# Nanobody mutations at the interface with an MmcQ/YjbR family protein

The target is an MmcQ/YjbR family DNA-binding protein from Lactobacillaceae.

Target sequence: MTRGELFAYLLNTYNVTPEFMWKRHPKYAVFRHPDNKKWFALVMNVDPLKVGINDSPNNEIEVLDVKMNPEEISILQKAAGFKPAYHMNKEHWISIILDQFTLGKIIPLIANSFELTM

Starting nanobody, numbered sequentially along the chain: QVQLQESGGGLVQAGGSLRLSCAASGHVSSIRATGWFRQAPGKEREFVGAIFKLFGETSYADSVKDRFTISRDNAKNTVYLEMNNLKPEDTAVYYCAAAVRVSRRFTEPEAYAYWGQGTQVTVSS

In silico complex, binder last:
């Protein structure tokens, strides 16, 4: 799925819009709870090599970071399309290669992160 | 509380197939992983495989890898164990179990809070 599709889903479901907080990375988008300001999602455009992807046809790929319990990270980060968190704390966050998944696959991961950050 | 009910056990010839079901009821939203275990007479309960809630990732014991498949139907709150190319050594009582927290020790029975009563699978030669 694309970042545009994900942003539309987050607006429609969680009533949140992206926050752009880095001058050197103007497309890095943070999503936080309105009430407690905690981050539950971060979307980044990254060089595939920086996340260990050597065979991408693209100069940049979309990476979604979500919060997850460490035990679930240890199991899931072995699966295709999941990586140790880029940018965020690797013990509590996981990276998802966004174009490898449909929205339906992403929905429960976002819901889990949203619940953990309440 | 979570209740688990296995079904689909029976007698099958070697080389045959069988599909077990594990229907969950009660507080099913608390389930983070569902495991299958089996126990042959005189042996300890052994891990068969598991499925994890967030992405449906599966893990299998080496002895059943490539013959057994775990799947789920979230609308029915049911997890399935499809067993193919059955062998006499697969004869056992099969149990499903539910964990409310994921553990790296998910192959151990102690990781699971809720258990079904079991269903007998008998594979004849």
């Amino acid at each position: 799925m694309t970042r545009g599709e994900l942003f539309a889903y987050l607006l429609n479901t969680y009533n949140v819009t992206p926050e752009f907080m880095w001058k050197r990375h103007p497309k890095y988008a943070v999503f936080r709870h309105p009430d407690n300001k905690k981050w539950f999602a971060l979307v980044m455009n990254v060089d595939p090599l920086k996340v260990g992807i050597n065979d991408s046809p693209n100069n940049e790929i979309e990476v979604l970071d979500v919060k997850m319990n460490p035990e679930e990270i240890s199991i899931l980060q072995k699966a295709a399309g999941f990586k140790p968190a880029y940018h965020m704390n690797k013990e509590h966050w996981i990276s998802i290669i966004l174009d490898q998944f449909t929205l339906g696959k992403i929905i429960p991961l976002i819901a889990n992160s949203f619940e953990l950050t309440m | 509380q979570v209740q688990l009910q296995e079904s689909g056990g029976g007698l099958v010839q070697a080389g045959g197939s069988l599909r077990l079901s594990c229907a969950a009821s009660g507080h099913v939203s608390s389930i983070r992983a569902t495991g299958w275990f089996r126990q042959a007479p005189g042996k300890e309960r052994e891990f068969v495989g598991a499925i994890f809630k967030l992405f449906g990732e599966t893990s299998y014991a080496d002895s059943v890898k490539d013959r057994f498949t775990i799947s789920r139907d979230n609308a029915k709150n049911t997890v399935y164990l499809e067993m193919n190319n059955l062998k006499p050594e697969d004869t056992a009582v099969y149990y499903c179990a539910a964990a409310v927290r994921v553990s790296r020790r998910f192959t151990e029975p102690e990781a699971y809070a809720y258990w079904g009563q079991g269903t007998q699978v008998t594979v004849s030669s």

All structures and binding effects here were computed, not measured.

## CDR3 and the target helix around Ile75

Phe106→Tyr/Glu108→Arg was predicted to leave the complex about as stable as with the starting nanobody, the first template. Either ring at CDR3 position 106 lay against target Ile75, and neither side chain at 108 made lasting contact. The template was kept.

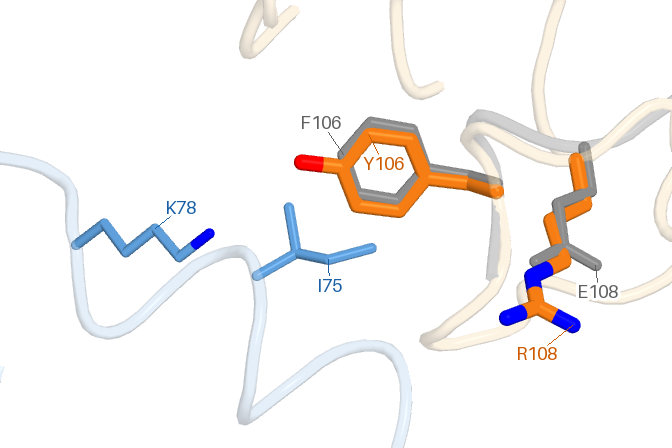
Phe106→Tyr/Glu108→Arg near target Ile75 and Lys78, with old side chains in gray, new ones in orange and target residues in blue. Only one of the repeated predictions is pictured each time, with dashes for its possible hydrogen bonds; some don't hold up in repeat predictions, and the text doesn't count them.

Ser103→Lys/Arg104→Ser was a predicted setback. Arg104 had rested against target Ser74, hydrogen-bonding to it and, through a backbone bond, to target Glu71. Ser104 and Lys103 only grazed Glu71, so the lost Arg104 contacts are the likelier cause.

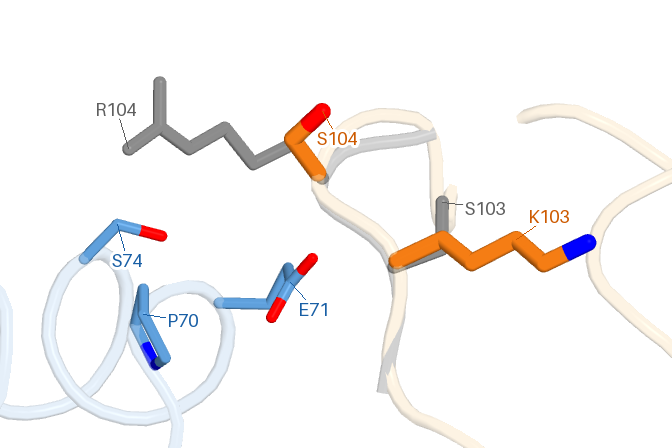
Ser103→Lys/Arg104→Ser beside target Pro70, Glu71 and Ser74.

## Where CDR1, CDR2 and CDR3 meet the target

After Arg32→Glu/Phe55→Leu, the modelled grip was far looser, and the nanobody could not be placed reliably. Arg32 in CDR1 had formed a salt bridge with target Glu72 and a hydrogen bond to target Asn112; glutamate would face Glu72 with a like charge. Phe55 in CDR2 had nestled against target Leu76, Phe82, Phe101 and Lys105. Either mutation could have contributed.

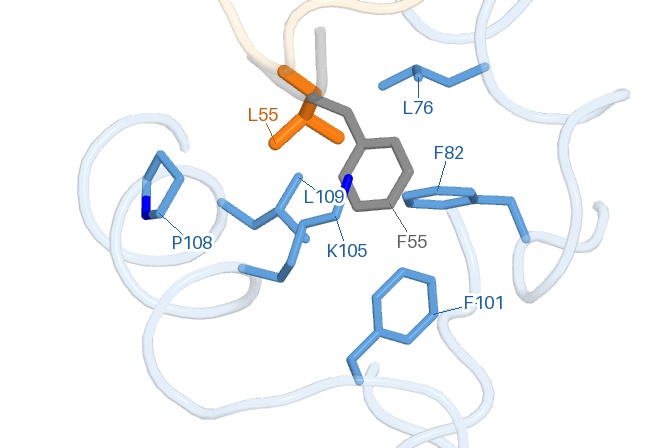
Phe55→Leu among target Leu76, Phe82, Phe101, Lys105, Pro108 and Leu109.

Glu57→Val/Arg104→Phe was predicted to stabilize the complex and became the template. In CDR2, Glu57 had only brushed target Ile75 and Ala79, whereas Val57 sat against Ile75, a natural hydrophobic partner. Phe104 traded the arginine's hydrogen bonds for close contact with target Pro70, Glu71 and Ser74. The binder's Arg101 also gained a salt bridge to Glu71. Better nonpolar contact plausibly helped, though neither mutation was tested alone.

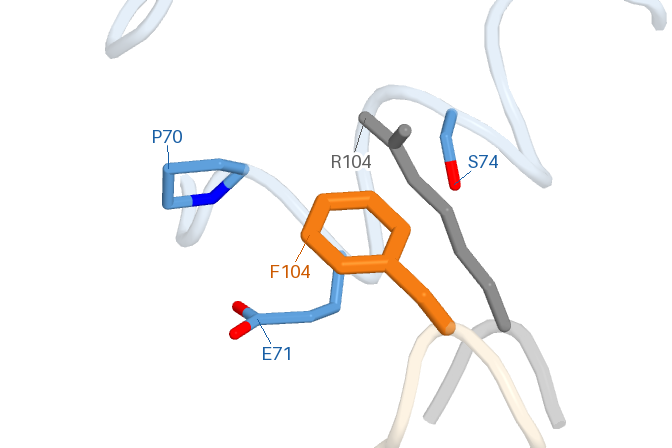
Arg104→Phe beside target Pro70, Glu71 and Ser74.

Phe52→Tyr/Phe104→Leu was a large predicted setback, with no dependable binding geometry. Phe52 in CDR2 had leaned on target Ile75, where an added hydroxyl might fit poorly. Leucine at 104 removed the flat ring that had covered target Pro70, Glu71 and Ser74.

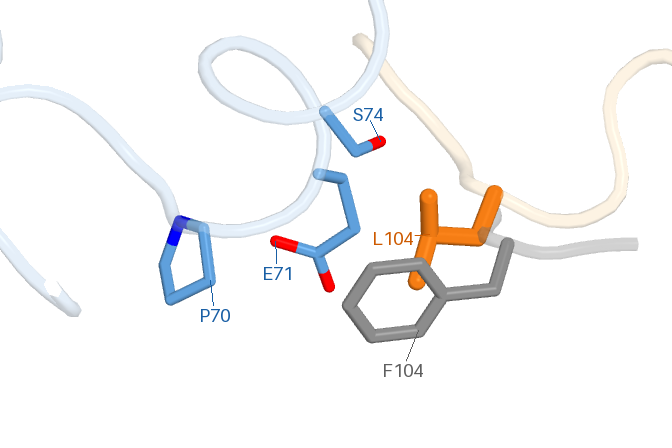
Phe104→Leu near target Pro70, Glu71 and Ser74.

With Arg32→Phe/Phe104→Leu, the nanobody was expected to hold far more loosely than the template, and its placement was uncertain. Besides the loss of the ring at 104, phenylalanine at 32 could reproduce neither the salt bridge to target Glu72 nor the side-chain hydrogen bond to target Asn112.

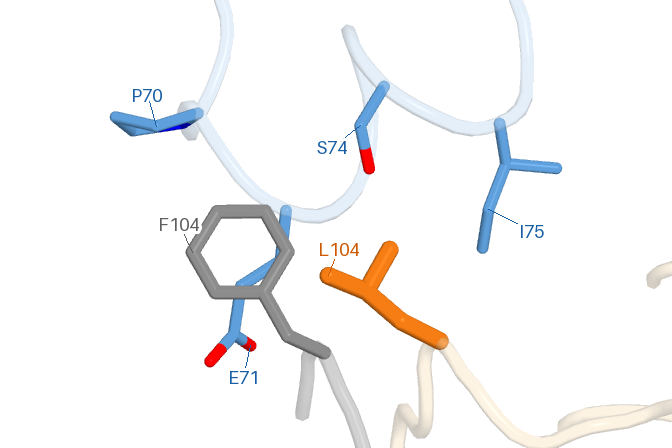
Phe104→Leu with target Pro70, Glu71, Ser74 and Ile75.

## The target's Glu71–Glu72 patch and its neighbors

Val102→Leu/Ser103→Ala strongly destabilized the predicted complex, leaving no trustworthy arrangement. Val102 in CDR3 had fitted against target Glu71 and Glu72, while Ser103 hardly reached Glu71. The spot may favor a compact side chain at 102, although the serine could also have supported the loop.

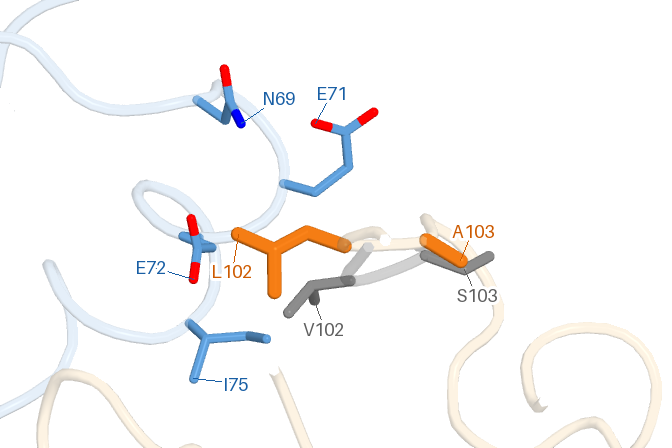
Val102→Leu/Ser103→Ala laid onto the template's pose, near target Asn69, Glu71, Glu72 and Ile75.

Ser103→Asn/Phe104→Asp came out as a major computed setback, again without a reliable docking position. Ser103 had offered little contact to lose. Aspartate at 104, however, replaced a broad ring with a negative charge where it would probably be repelled by target Glu71.

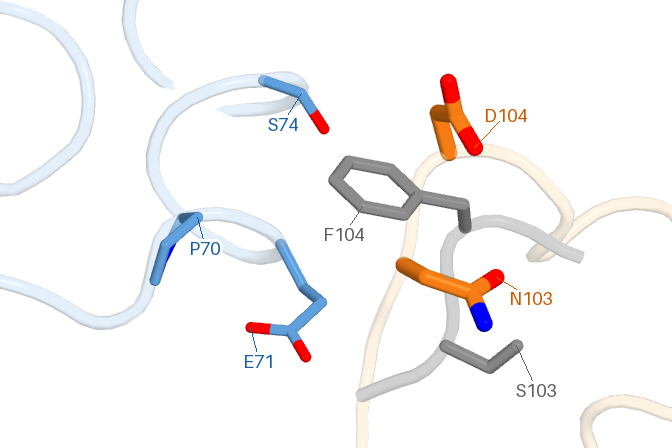
Ser103→Asn/Phe104→Asp beside target Pro70, Glu71 and Ser74.

After Leu54→Lys/Val102→His, predicted binding was far weaker and the orientation unresolved. Leu54 in CDR2 had been tucked against target Met68, Glu72, Leu109 and Asn112. Lysine would bring charge into that partly greasy site, and histidine might crowd the target glutamates next to position 102.

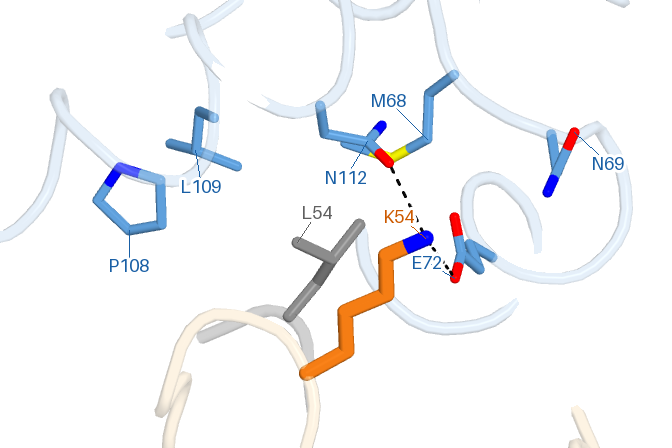
Leu54→Lys among target Met68, Asn69, Glu72, Pro108, Leu109 and Asn112.

## The aromatic contacts of CDR2 and CDR3

Phe52→Leu/Phe55→Leu was predicted to destabilize the complex severely, and no convincing bound structure emerged. It removed the CDR2 rings facing target Ile75 and the patch around target Leu76 and Phe82. Leucine kept the hydrophobicity, which suggests that shape mattered too.

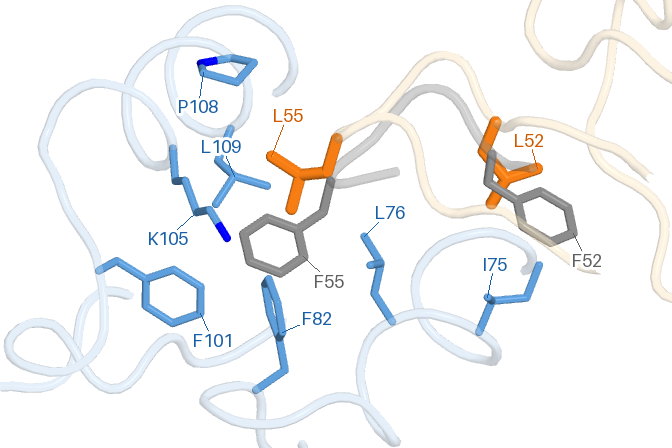
Phe52→Leu/Phe55→Leu with target Ile75, Leu76, Phe82, Phe101, Lys105, Pro108 and Leu109.

Val102→Ile/Phe104→Leu was another large predicted setback with an uncertain placement. Isoleucine added only a methylene group beside target Glu71 and Glu72. That so mild a partner mutation accompanied so large a drop increased suspicion of Leu104, without isolating it.

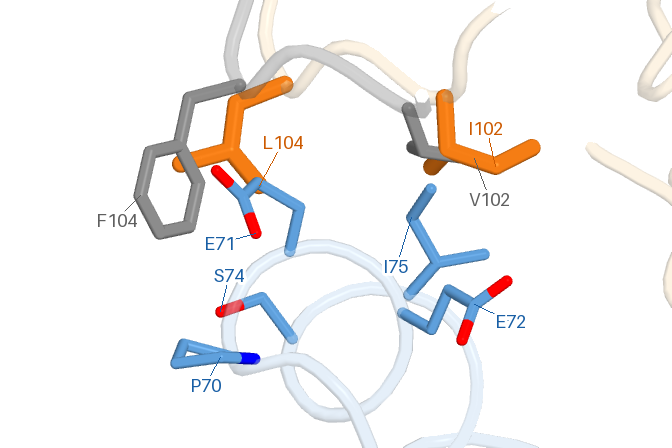
Val102→Ile/Phe104→Leu near target Pro70, Glu71, Glu72, Ser74 and Ile75.

With Phe55→Arg/Phe104→Leu, the expected hold was much looser, and the complex could not be modelled with confidence. Arginine would put positive charge among target Leu76, Phe82 and Phe101 and near target Lys105, while position 104 again lost its ring.

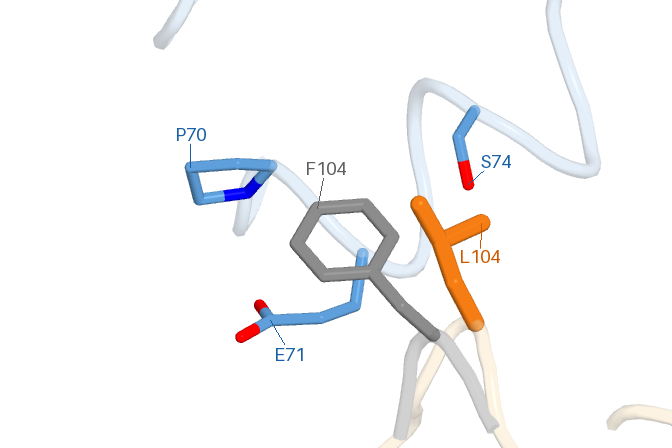
Phe104→Leu laid onto the template's pose, beside target Pro70, Glu71 and Ser74.

Phe55→Leu/Phe106→Val greatly destabilized the predicted complex and shifted the nanobody. Leu55 met target Leu76, Phe82 and Leu109. Phe106 had made no lasting contact in this template, but Val106 touched target Glu71 and formed a backbone hydrogen bond with it. Binder residues 52, 54 and 102 picked up target Glu72, Pro108 and Leu116, respectively. These gains apparently could not offset losing the salt bridges from Arg32 to target Glu72 and from Arg101 to target Glu71, along with Val102's contact with Glu71.

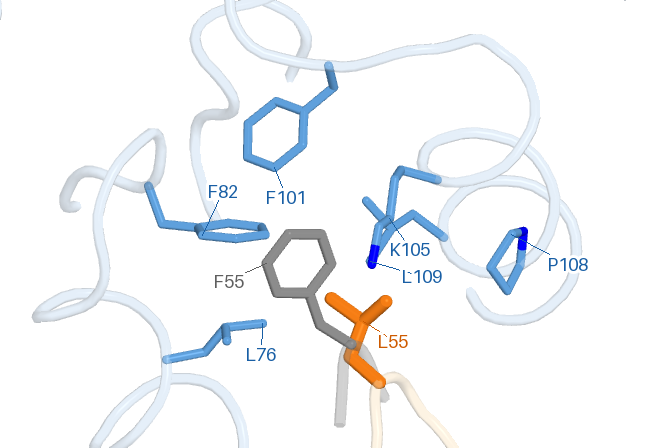
Phe55→Leu with target Leu76, Phe82, Phe101, Lys105, Pro108 and Leu109.

## Loop positions around the target's Ile75–Leu76 surface

Val28→Thr/Ala113→Asp was a predicted improvement and became the template. Neither position, in CDR1 and CDR3 respectively, engaged the target steadily before or after, so the contacts do not explain the gain.

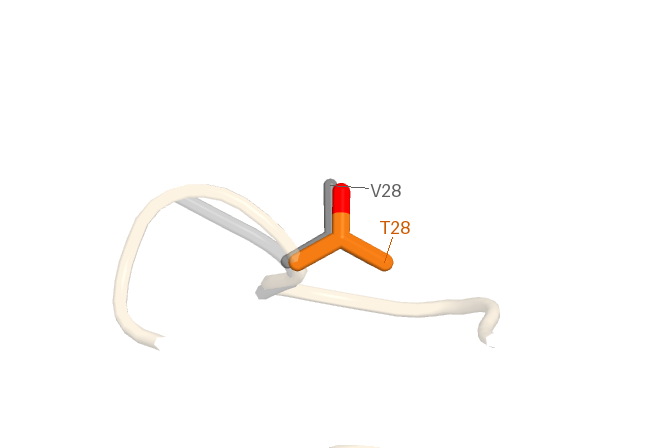
Val28→Thr, with no target residue close enough to be drawn.

After Phe55→Gly/Arg101→Lys, the nanobody was predicted to hold on more tightly, and both mutations were carried forward. Gly55 gave up the ring's contacts and only skimmed target Leu76 and Leu109, and Lys101 did not keep the salt bridge to target Glu71. Meanwhile, Val57 gained contact with Leu76. Glycine may have let CDR2 settle in a way that leucine or arginine would not, but its effect cannot be separated from that of Lys101.

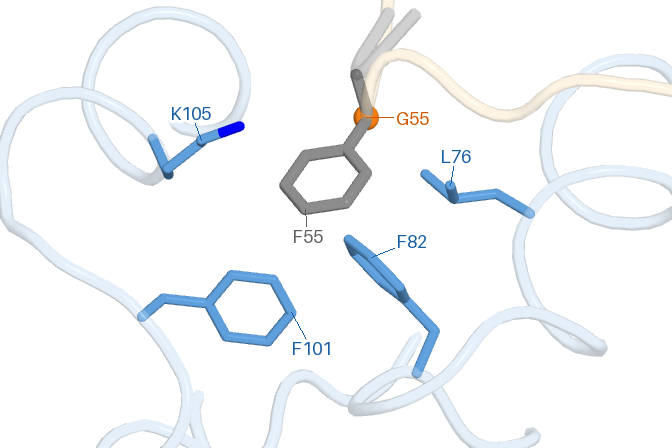
Phe55→Gly near target Leu76, Phe82, Phe101 and Lys105.

Val100→Ile/Phe106→Tyr sharply destabilized the modelled complex. Phe106 lay against target Ile75 in this template, and tyrosine did the same. CDR3 position 100 stayed out of steady contact, and Leu54 even gained target Pro108, so the contacts give no reason for the drop.

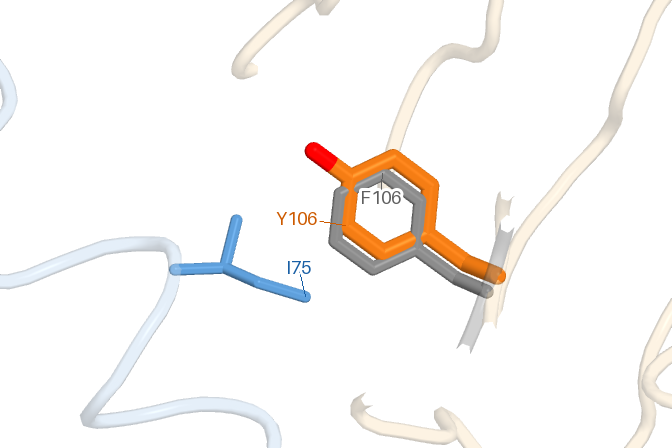
Phe106→Tyr beside target Ile75.

Thr58→Glu/Phe106→Tyr was a neutral change in the predictions and was not adopted. CDR2 position 58 had no stable partner either way, and Tyr106 preserved the contact with target Ile75. Tyrosine thus looked tolerable, pointing to Ile100 as the previous variant's problem, perhaps through loop shape.

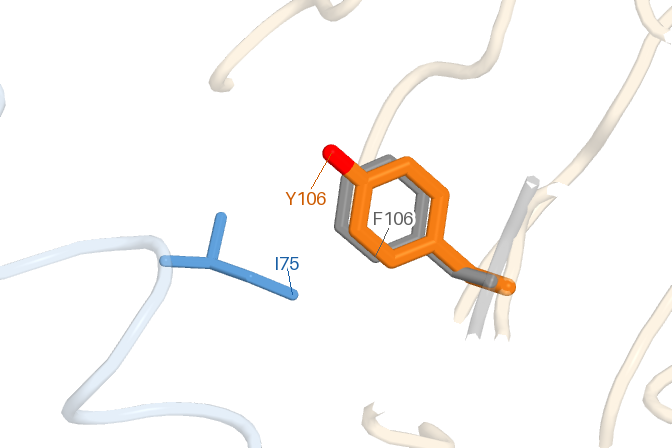
Phe106→Tyr against target Ile75.

With Phe106→Tyr/Thr107→Glu, the predicted hold was looser than the template's. Tyr106 still met target Ile75, and neither residue at 107 made steady contact. Added negative charge on a loop facing target glutamates is a possible cause, but no contact change showed this.

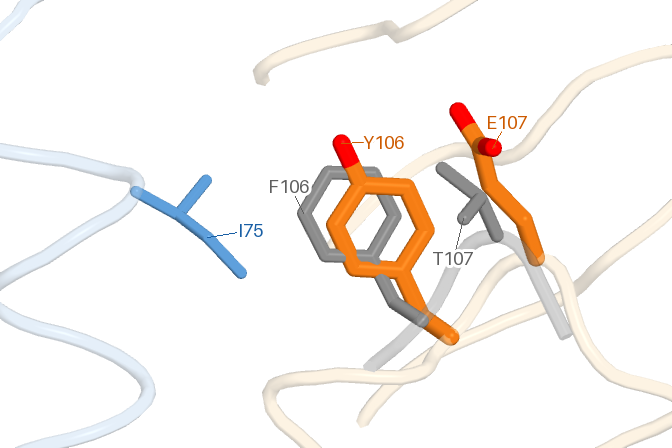
Phe106→Tyr/Thr107→Glu near target Ile75.

## What the predictions favor for this target

The best design carried Val28→Thr/Phe55→Gly/Glu57→Val/Arg101→Lys/Arg104→Phe/Ala113→Asp. It was predicted to bind far better than the starting nanobody, with a confidently modelled interface.

Final sequence: QVQLQESGGGLVQAGGSLRLSCAASGHTSSIRATGWFRQAPGKEREFVGAIFKLGGVTSYADSVKDRFTISRDNAKNTVYLEMNNLKPEDTAVYYCAAAVKVSFRFTEPEAYDYWGQGTQVTVSS

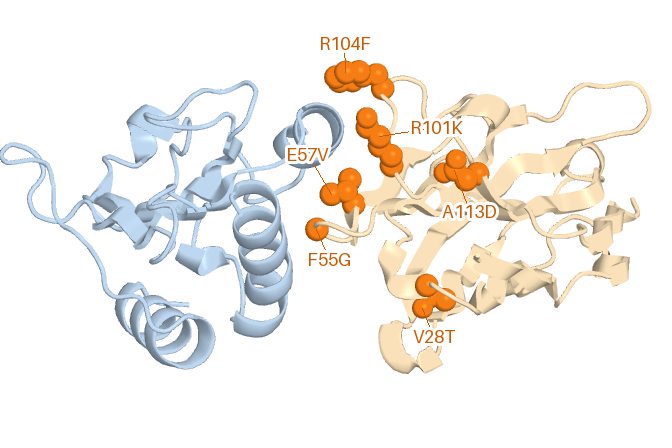
The whole final complex, with the target in pale blue, the binder in pale orange and side chains that differ from the start as orange spheres.

The predictions favor mostly hydrophobic coverage of the target helix spanning Pro70 to Leu76, anchored by a positive charge. On the binder, Arg32 supplies that charge, pairing with target Glu72 and hydrogen-bonding to target Asn112. Phe52 and Phe106 cover target Ile75, with tyrosine apparently acceptable at 106, and nonpolar Val57 reaches target Ile75 and Leu76. Leu54 suits the site between target Met68 and Leu109, compact Val102 fits against target Glu71 and Glu72, and an aromatic ring at 104 covers target Pro70, Glu71 and Ser74. Position 55 needs no ring: glycine served well in combination with Lys101.

The predictions argue against replacing Arg32, Phe52 or Leu54, enlarging 100 or 102, and using leucine, serine or aspartate at 104, leucine or arginine at 55, or glutamate at 107. Because mutations always came in pairs, each of these cautions is an inference.